Side chain choices in a minibinder against ribosome-binding factor A

The surface that this binder covered on bacterial ribosome-binding factor A was mostly helical, a stretch of aliphatic and aromatic side chains with prolines, small polar residues and positive charges among them. The 66-residue minibinder lay against it with two helices joined by a loop. All structures and binding outcomes here were predicted by computer, and none was measured.

Target sequence: MQVELKSEQANEMIDRIAKYLVQRKMAAPAIITIESLRPLSRIGSQVLYFLAPFAEIIFNAEEYQKFALLLEDQQNIKNLVNRIDELDVEMYKEERKHKRLLKKRRINKIKKIFKK

Starting binder: SPELDLAIRFFRALVKFYQIYVEDEEALDDDEIDEERLALFKEFGSAAKEVLERLQAMKAVEEANQ

Folding the sequences together gives this model.
């Protein structure tokens, strides 16, 4: 019997991950991390090792295999990034001006790392 | 291996990246600090450094042609 992660199950996991990240105001660092790691398919075991602290907070031991399956499909990764961005915009649209100054300072520091 | 070189560069950048988020969070007033988020930034920074060290060890073995 083939083991499959159905779209409904994948979307539920994506929702849990995205909600957790957005509630912690971690959308930007999460999206940058995900996009930085997408080209590293050959080193996949090291990527999972890197993600272990995060996975241990959100998922129990039985769910960890499903989390690994989620990450194997590039469509799930794309959906995760879109969901993180979507929830971040929705949750903080009323608070946007309050946090504008802190966001600008952070962006300027990040620009110094990635200048060029 | 070009893929290994790329991975080393990305994880080196990620170490610096998470250090910025740690420093920014620690600079907030105590009542503004999110302790769970700060702990995650520190853990991801440490995990990125550990992965970087593993990737560098893999590159050393690759260059020794074992």
């Amino acid at each position: 019997m083939q083991v499959e992660l159905k779209s409904e199950q994948a979307n539920e996991m994506i929702d849990r991950i995205a909600k957790y990240l957005v509630q912690r105001k971690m959308a930007a660092p999460a999206i940058i991390t995900i996009e930085s790691l997408r080209p590293l398919s050959r080193i996949g075991s090291q990527v999972l090792y890197f993600l272990a602290p995060f996975a241990e907070i959100i998922f129990n031991a039985e769910e960890y295999q499903k989390f690994a399956l989620l990450l194997e499909d590039q469509q799930n990764i794309k959906n995760l990034v879109n969901r993180i961005d979507e929830l971040d915009v929705e949750m903080y649209k009323e608070e946007r001006k309050h946090k504008r100054l802190l966001k600008k300072r952070r962006i300027n520091k990040i620009k110094k790392i990635f200048k060029k | 291996s070009p893929e290994l070189d790329l991975a080393i560069r990305f994880f080196r950048a990620l170490v610096k990246f998470y250090q910025i988020y740690v420093e920014d969070e620690e600079a907030l007033d105590d009542d503004e600090i999110d302790e769970e988020r700060l702990a995650l930034f520190k853990e991801f920074g440490s995990a990125a450094k550990e992965v970087l060290e593993r990737l560098q060890a893999m590159k050393a073995v690759e260059e020794a042609n074992q």

In the starting model, the binder's first helix ran from target L40 past T33 and P29 to R106 and I110. Its second helix covered target Y20, R24 and M26 and the patch from Y49 to I57. Every replacement was made in the binder, and each mutant was compared with the parent sequence, meaning the best design up to that point.

1. The first mutant combined L6V and R54M. In the parent sequence, L6 on the first helix rested on target L40, and R54 on the second lay against target Y49. Predicted affinity fell, and the pair was dropped. M54 still met Y49, but V6 hardly reached L40. The shorter side chain at position 6 may have been responsible, although neither change was tested separately.

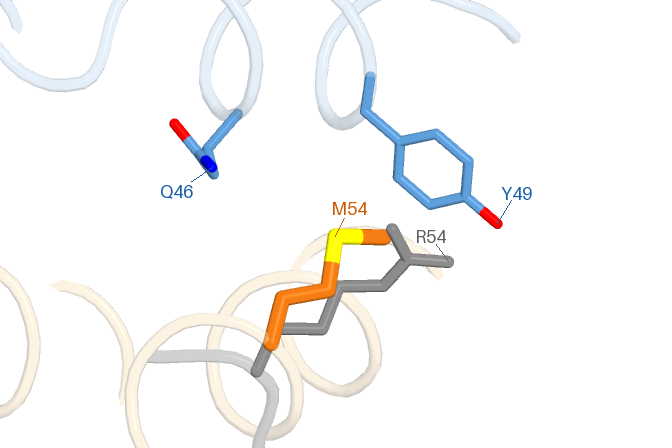
R54M beside target Q46 and Y49, with the old side chain in gray, the new one in orange and target residues in blue. In every panel, a dashed line is a polar contact in that particular model; the text goes by what most predictions agree on, which may be fewer bonds.

2. F41L exchanged an aromatic ring on the second helix, in contact with target M26 and P29, for a smaller aliphatic group. The predicted effect was strongly negative, so F41 stayed. The mutant could not be placed reliably on the target, which left no contacts to explain why so conservative a change cost so much in this background.

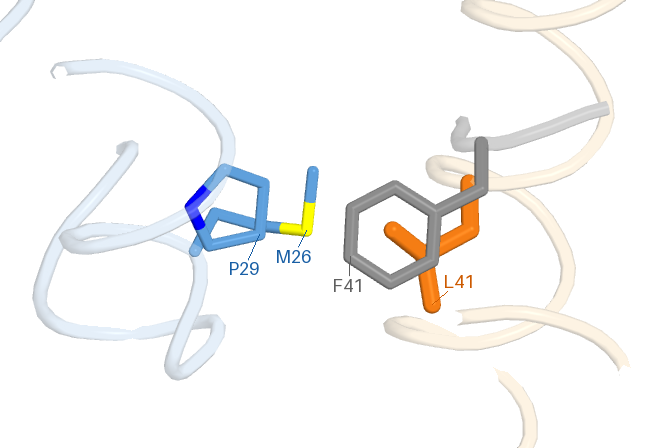
F41L with target M26 and P29.

3. Binder R37, on the second helix, hydrogen-bonded to the backbone of target R24 and leaned on M26. Its replacement, R37L, was computed to be highly unfavorable and was discarded. No dependable bound structure emerged. A leucine side chain cannot donate a hydrogen bond and has less reach than arginine, so a lost link to the target backbone was a plausible cause.

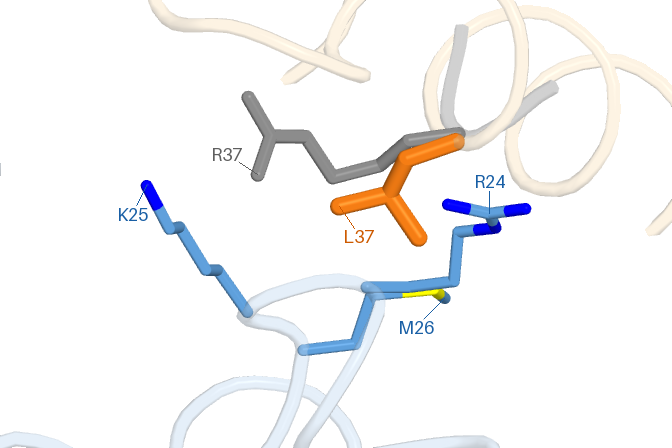
R37L laid onto the parent's pose, near target R24, K25 and M26.

4. L6Q and F17Q put glutamines at two sites on the first helix, where L6 had touched target L40 and F17 had sat among target P29, I32 and I110. Predicted affinity fell steeply, and the parent sequence was retained. The binding arrangement was uncertain. Polar amides probably suited these nonpolar surfaces poorly, but the cost could not be divided between them.

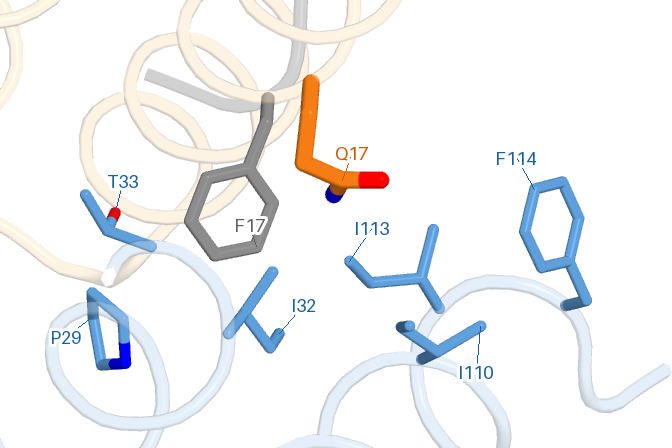
F17Q among target P29, I32, I110 and F114.

5. F17V, made alone, placed a small branched hydrocarbon where the ring had met target P29, I32 and I110. This mutant was expected to be a stronger binder and became the parent sequence. V17 kept I32 and I110 and traded P29 for F114. Elsewhere, binder F10 reached target F114 and binder L14 gained target T33 and S36, while binder E36 lost its packing against target Y20. A compact nonpolar residue may have let the first helix settle more closely.

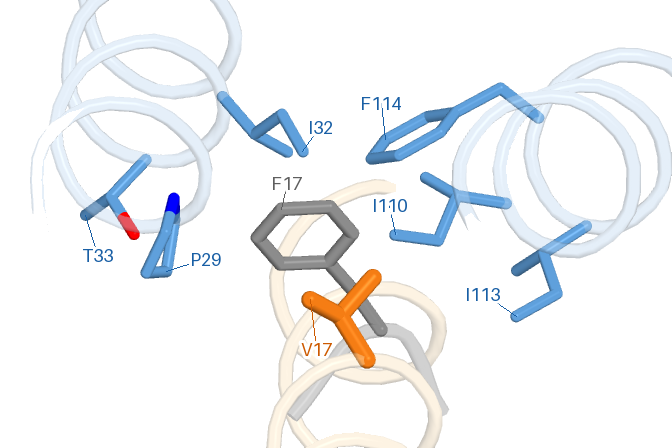
F17V with target P29, I32, I110 and F114.

6. E3Y and L6Y introduced tyrosines near the start of the first helix. E3 had only grazed target L40, whereas L6 lay against P39 and L40. The pair was computed to be unfavorable and was not kept. Y3 contacted L40 and hydrogen-bonded to the backbone of target L40 and R42, and Y6 preserved the leucine's partners. Farther away, binder V51 lost target F50. The richer local contacts did not explain the result.

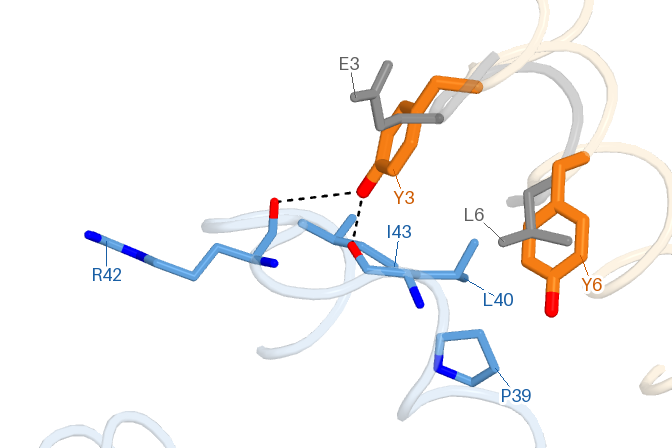
E3Y and L6Y beside target P39, L40 and R42.

7. F10T swapped a large first-helix ring, which spanned target S36, P39, L40 and F114, for a small side chain bearing a hydroxyl. Predicted affinity rose sharply, and T10 joined V17 in the parent sequence. The threonine touched only S36 and L40, while binder I20 picked up target R106. The phenylalanine may have been too bulky for the helix to sit well, despite its broader reach.

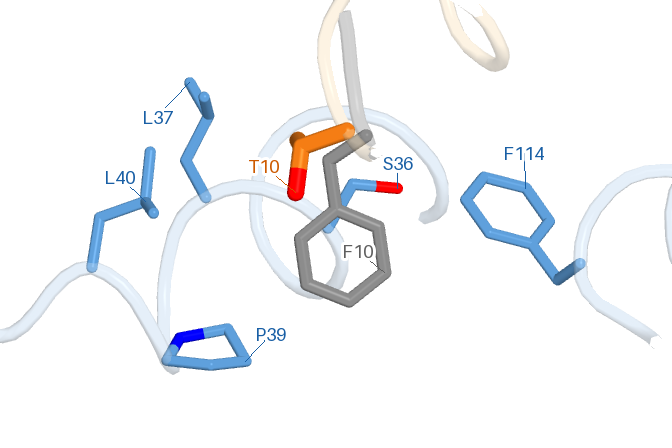
F10T facing target S36, P39, L40 and F114.

8. L14K brought a positive charge to the middle of the first helix, where leucine had nestled against target T33, L37 and F50. The mutant was expected to be a much weaker binder and was set aside. Its position on the target was unresolved. Burying lysine in such a site would probably strip water from its charge without supplying an acidic partner.

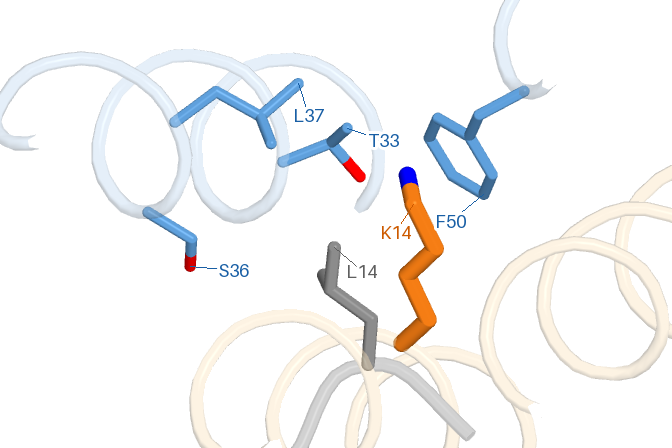
L14K superimposed on the parent's pose, with target T33, S36, L37 and F50.

9. L6V was next paired with Y18Q, also on the first helix. L6 had contacted target L40, and Y18 had formed a hydrogen bond with target T33. The predicted effect was negative, leaving the parent sequence as it was. Both new side chains merely brushed those partners. Glutamine can form hydrogen bonds but is shorter than tyrosine, so inadequate reach at either position could have accounted for the decline.

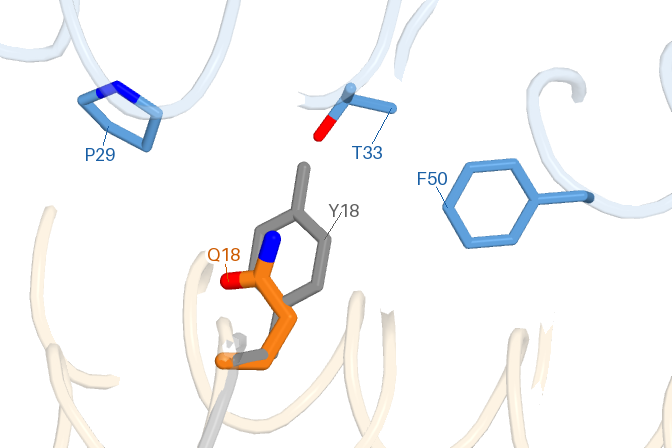
Y18Q near target P29, T33 and F50.

10. D24A removed a carboxylate at the end of the first helix that had formed a salt bridge with target R106. Predicted affinity was essentially unchanged, and D24 was retained. The alanine still lay against R106. The charge pair perhaps contributed little overall, as often happens at the edge of an interface, where water competes for both partners.

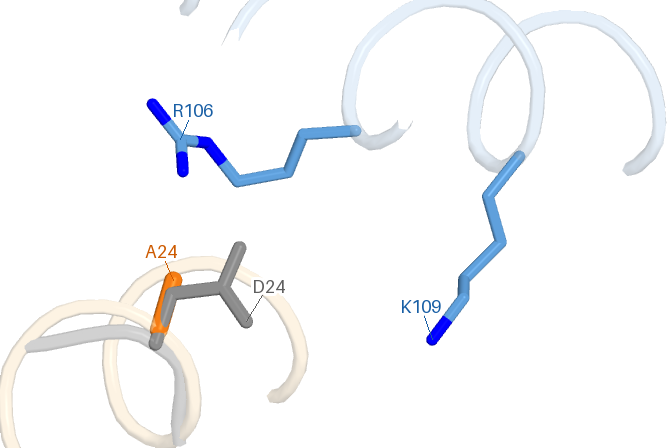
D24A beside target R106 and K109.

11. F41L was tried in the parent sequence that now carried T10 and V17, with F41 still resting on target M26 and P29. It was computed to be roughly neutral and was not adopted. L41 held both partners. Binder R37 shifted its hydrogen bond from the backbone of target R24 to that of K25 and left M26, binder L40 traded target I57 for R24, and binder L55 met target Q46. The contrast with mutant 2 suggested that a better-seated first helix made this site more forgiving.

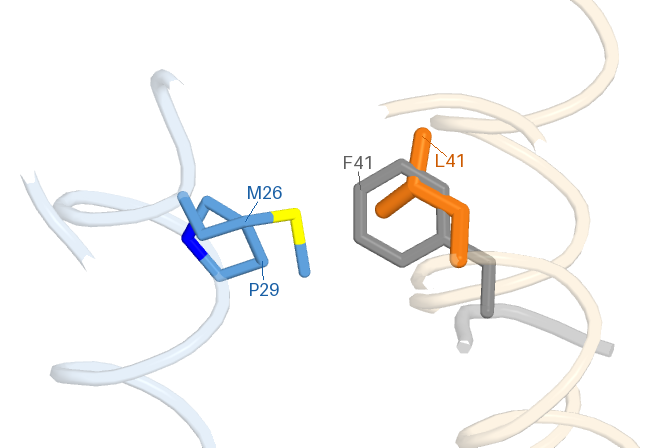
F41L next to target M26 and P29.

12. A47R put a long, charged side chain on the second helix, where alanine had touched target F50. Predicted affinity stayed about level, so A47 remained. The arginine hydrogen-bonded to the backbone of target Y49 and stretched over Y49, F50 and P53, while binder V51 lost F50. That loss, or the cost of immobilizing a flexible side chain, may have offset the additions.

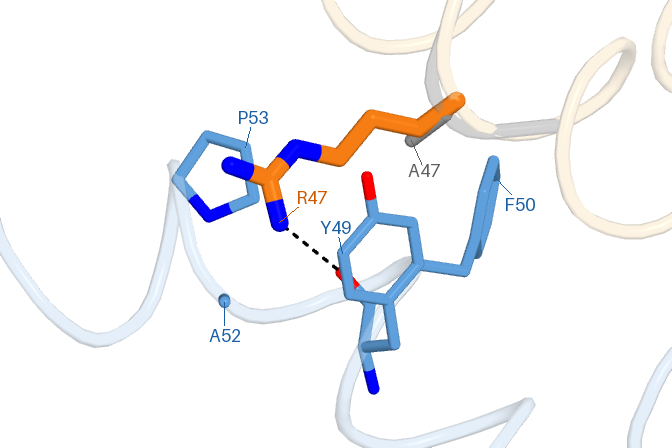
A47R with target Y49, F50 and P53.

13. Binder F11 projected from the first helix onto target L37, L40 and F50, and F11M replaced it with a flexible nonpolar chain. The replacement was computed to be unfavorable and was rejected. Methionine only skimmed L37 and L40 and no longer reached F50. Hydrophobicity alone seemed insufficient here, with the ring's breadth probably needed to bridge these residues.

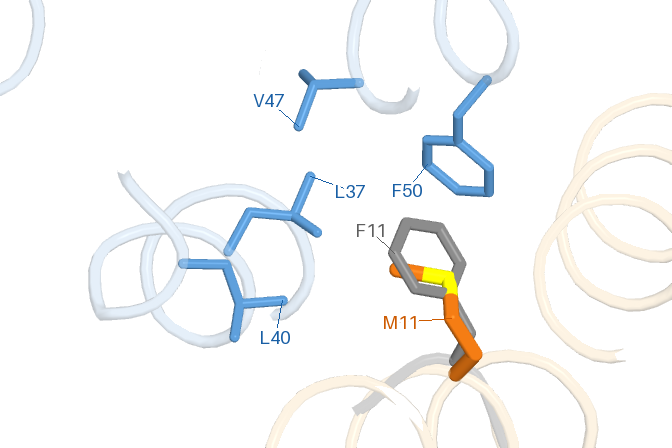
F11M among target L37, L40, V47 and F50.

14. V17Y installed a hydroxyl-bearing ring where valine had fitted against target I32, I110 and F114. The predicted effect was large and negative, and V17 stayed. Tyrosine contacted P29 and I32 but neither I110 nor F114. Binder A13 also lost target F114, and binder I20 and Y21 lost target R106. The ring likely pushed this part of the target away, consistent with the earlier preference for valine over phenylalanine.

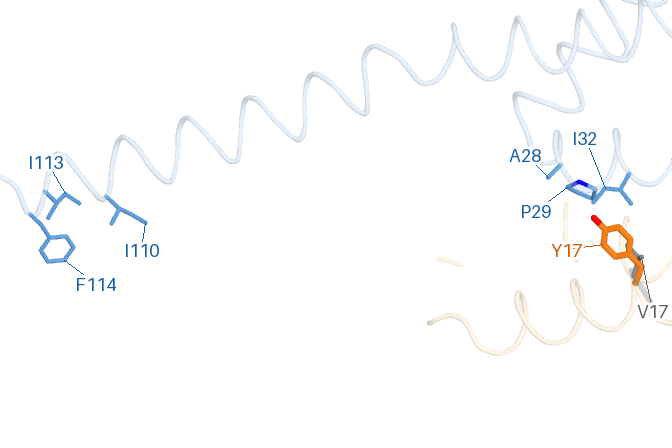
V17Y amid target P29, I32, I110 and F114.

15. R54Y exchanged the second-helix arginine lying on target Y49 for an aromatic residue. The mutant was expected to bind about as well as the parent sequence, which was kept. Y54 met target Q46 instead of Y49, and binder V51 slipped off target F50. This peripheral position apparently had no strict need for a positive charge.

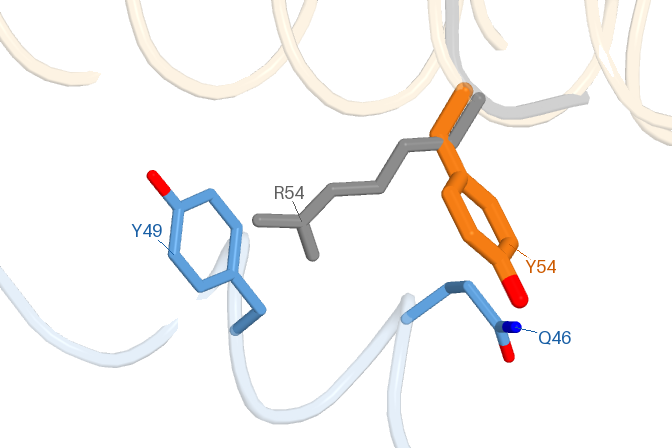
R54Y alongside target Q46 and Y49.

16. E43A and F44M altered neighbors on the second helix. E43 had touched target P53, and F44 had sat against target F50, L51 and F54. Predicted affinity rose, and both replacements entered the parent sequence. A43 kept P53, while M44 held the ring's partners and added P53. Binder L40 gained target P53 and F54 and gave up Y20. Methionine may have molded better to the patch, or removing a charge beside it may have helped; the pair did not separate these possibilities.

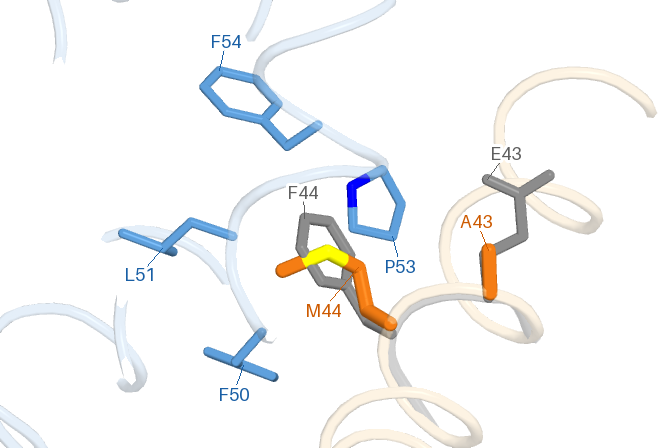
E43A and F44M with target F50, L51, P53 and F54.

17. Binder E36, at the start of the second helix, hydrogen-bonded to target Y20 and lay against target R24 in a salt bridge. With the replacement E36V, predicted affinity fell a long way, so the glutamate was kept. No trustworthy complex was obtained. Valine could supply neither polar interaction and is also less suited to helices, either of which might have mattered.

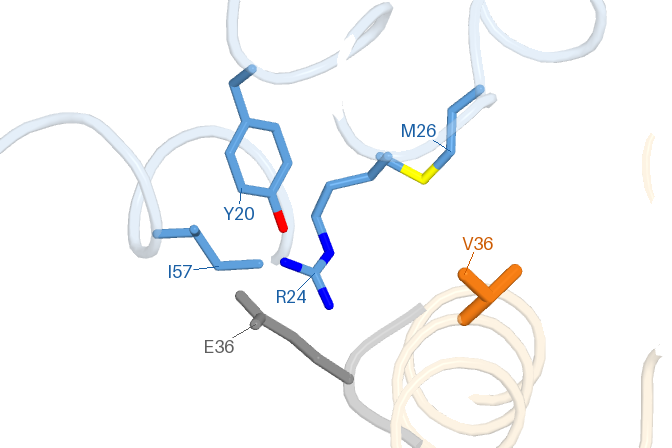
E36V overlaid on the parent's pose, near target Y20, R24, M26 and I57.

18. L6Q, now on its own, put an amide where leucine had covered target P39 and L40. It was computed to be strongly unfavorable and was not carried forward. Glutamine made only glancing contact with L40, suggesting that this target loop needed a nonpolar partner. L6Q could therefore have contributed to the fall in mutant 4, although the background differed.

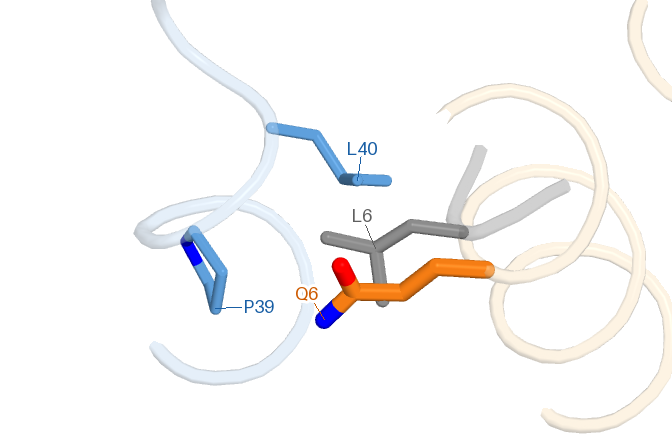
L6Q beside target P39 and L40.

The best design overall was mutant 16, which carried F10T, F17V, E43A and F44M. It was expected to be a much stronger binder than the starting design, and its interface was modelled with confidence.

Final binder: SPELDLAIRTFRALVKVYQIYVEDEEALDDDEIDEERLALFKAMGSAAKEVLERLQAMKAVEEANQ

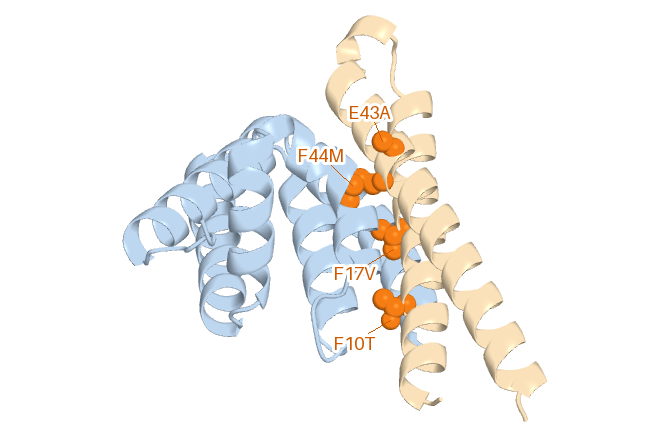
The final complex, with the target in pale blue, the binder in pale orange and the side chains of binder T10, V17, A43 and M44 as orange spheres.

On the first helix, the predictions favored side chains sized to each site: leucine at 6 for target P39 and L40, an aromatic ring at 11 for target L37 and F50, and a nonpolar residue at 14 for target T33, L37 and F50. Smaller residues did better at 10 and 17, with threonine facing target S36 and L40 and valine fitting among target I32, I110 and F114. Binder Y18 retained its hydrogen bond to target T33, though its contribution was never isolated.

On the second helix, the predictions favored polar anchors, with glutamate at 36 for target Y20 and R24 and arginine at 37 for the nearby target backbone. Alanine at 43 and methionine at 44, taken together, suited the hydrophobic patch from target F50 to F54. Phenylalanine was the safer choice at 41, since leucine was tolerated in only one background. Binder positions 24, 47 and 54 each accepted a very different residue with little predicted effect.

The changes to avoid, by these predictions, were bulky rings at 10 and 17, glutamine at 6, a charge at 14, methionine in place of the ring at 11, and aliphatic substitutes at 36 and 37. Additional contacts did not reliably raise predicted affinity, which appeared to depend more on both helices fitting comfortably with the polar anchors intact.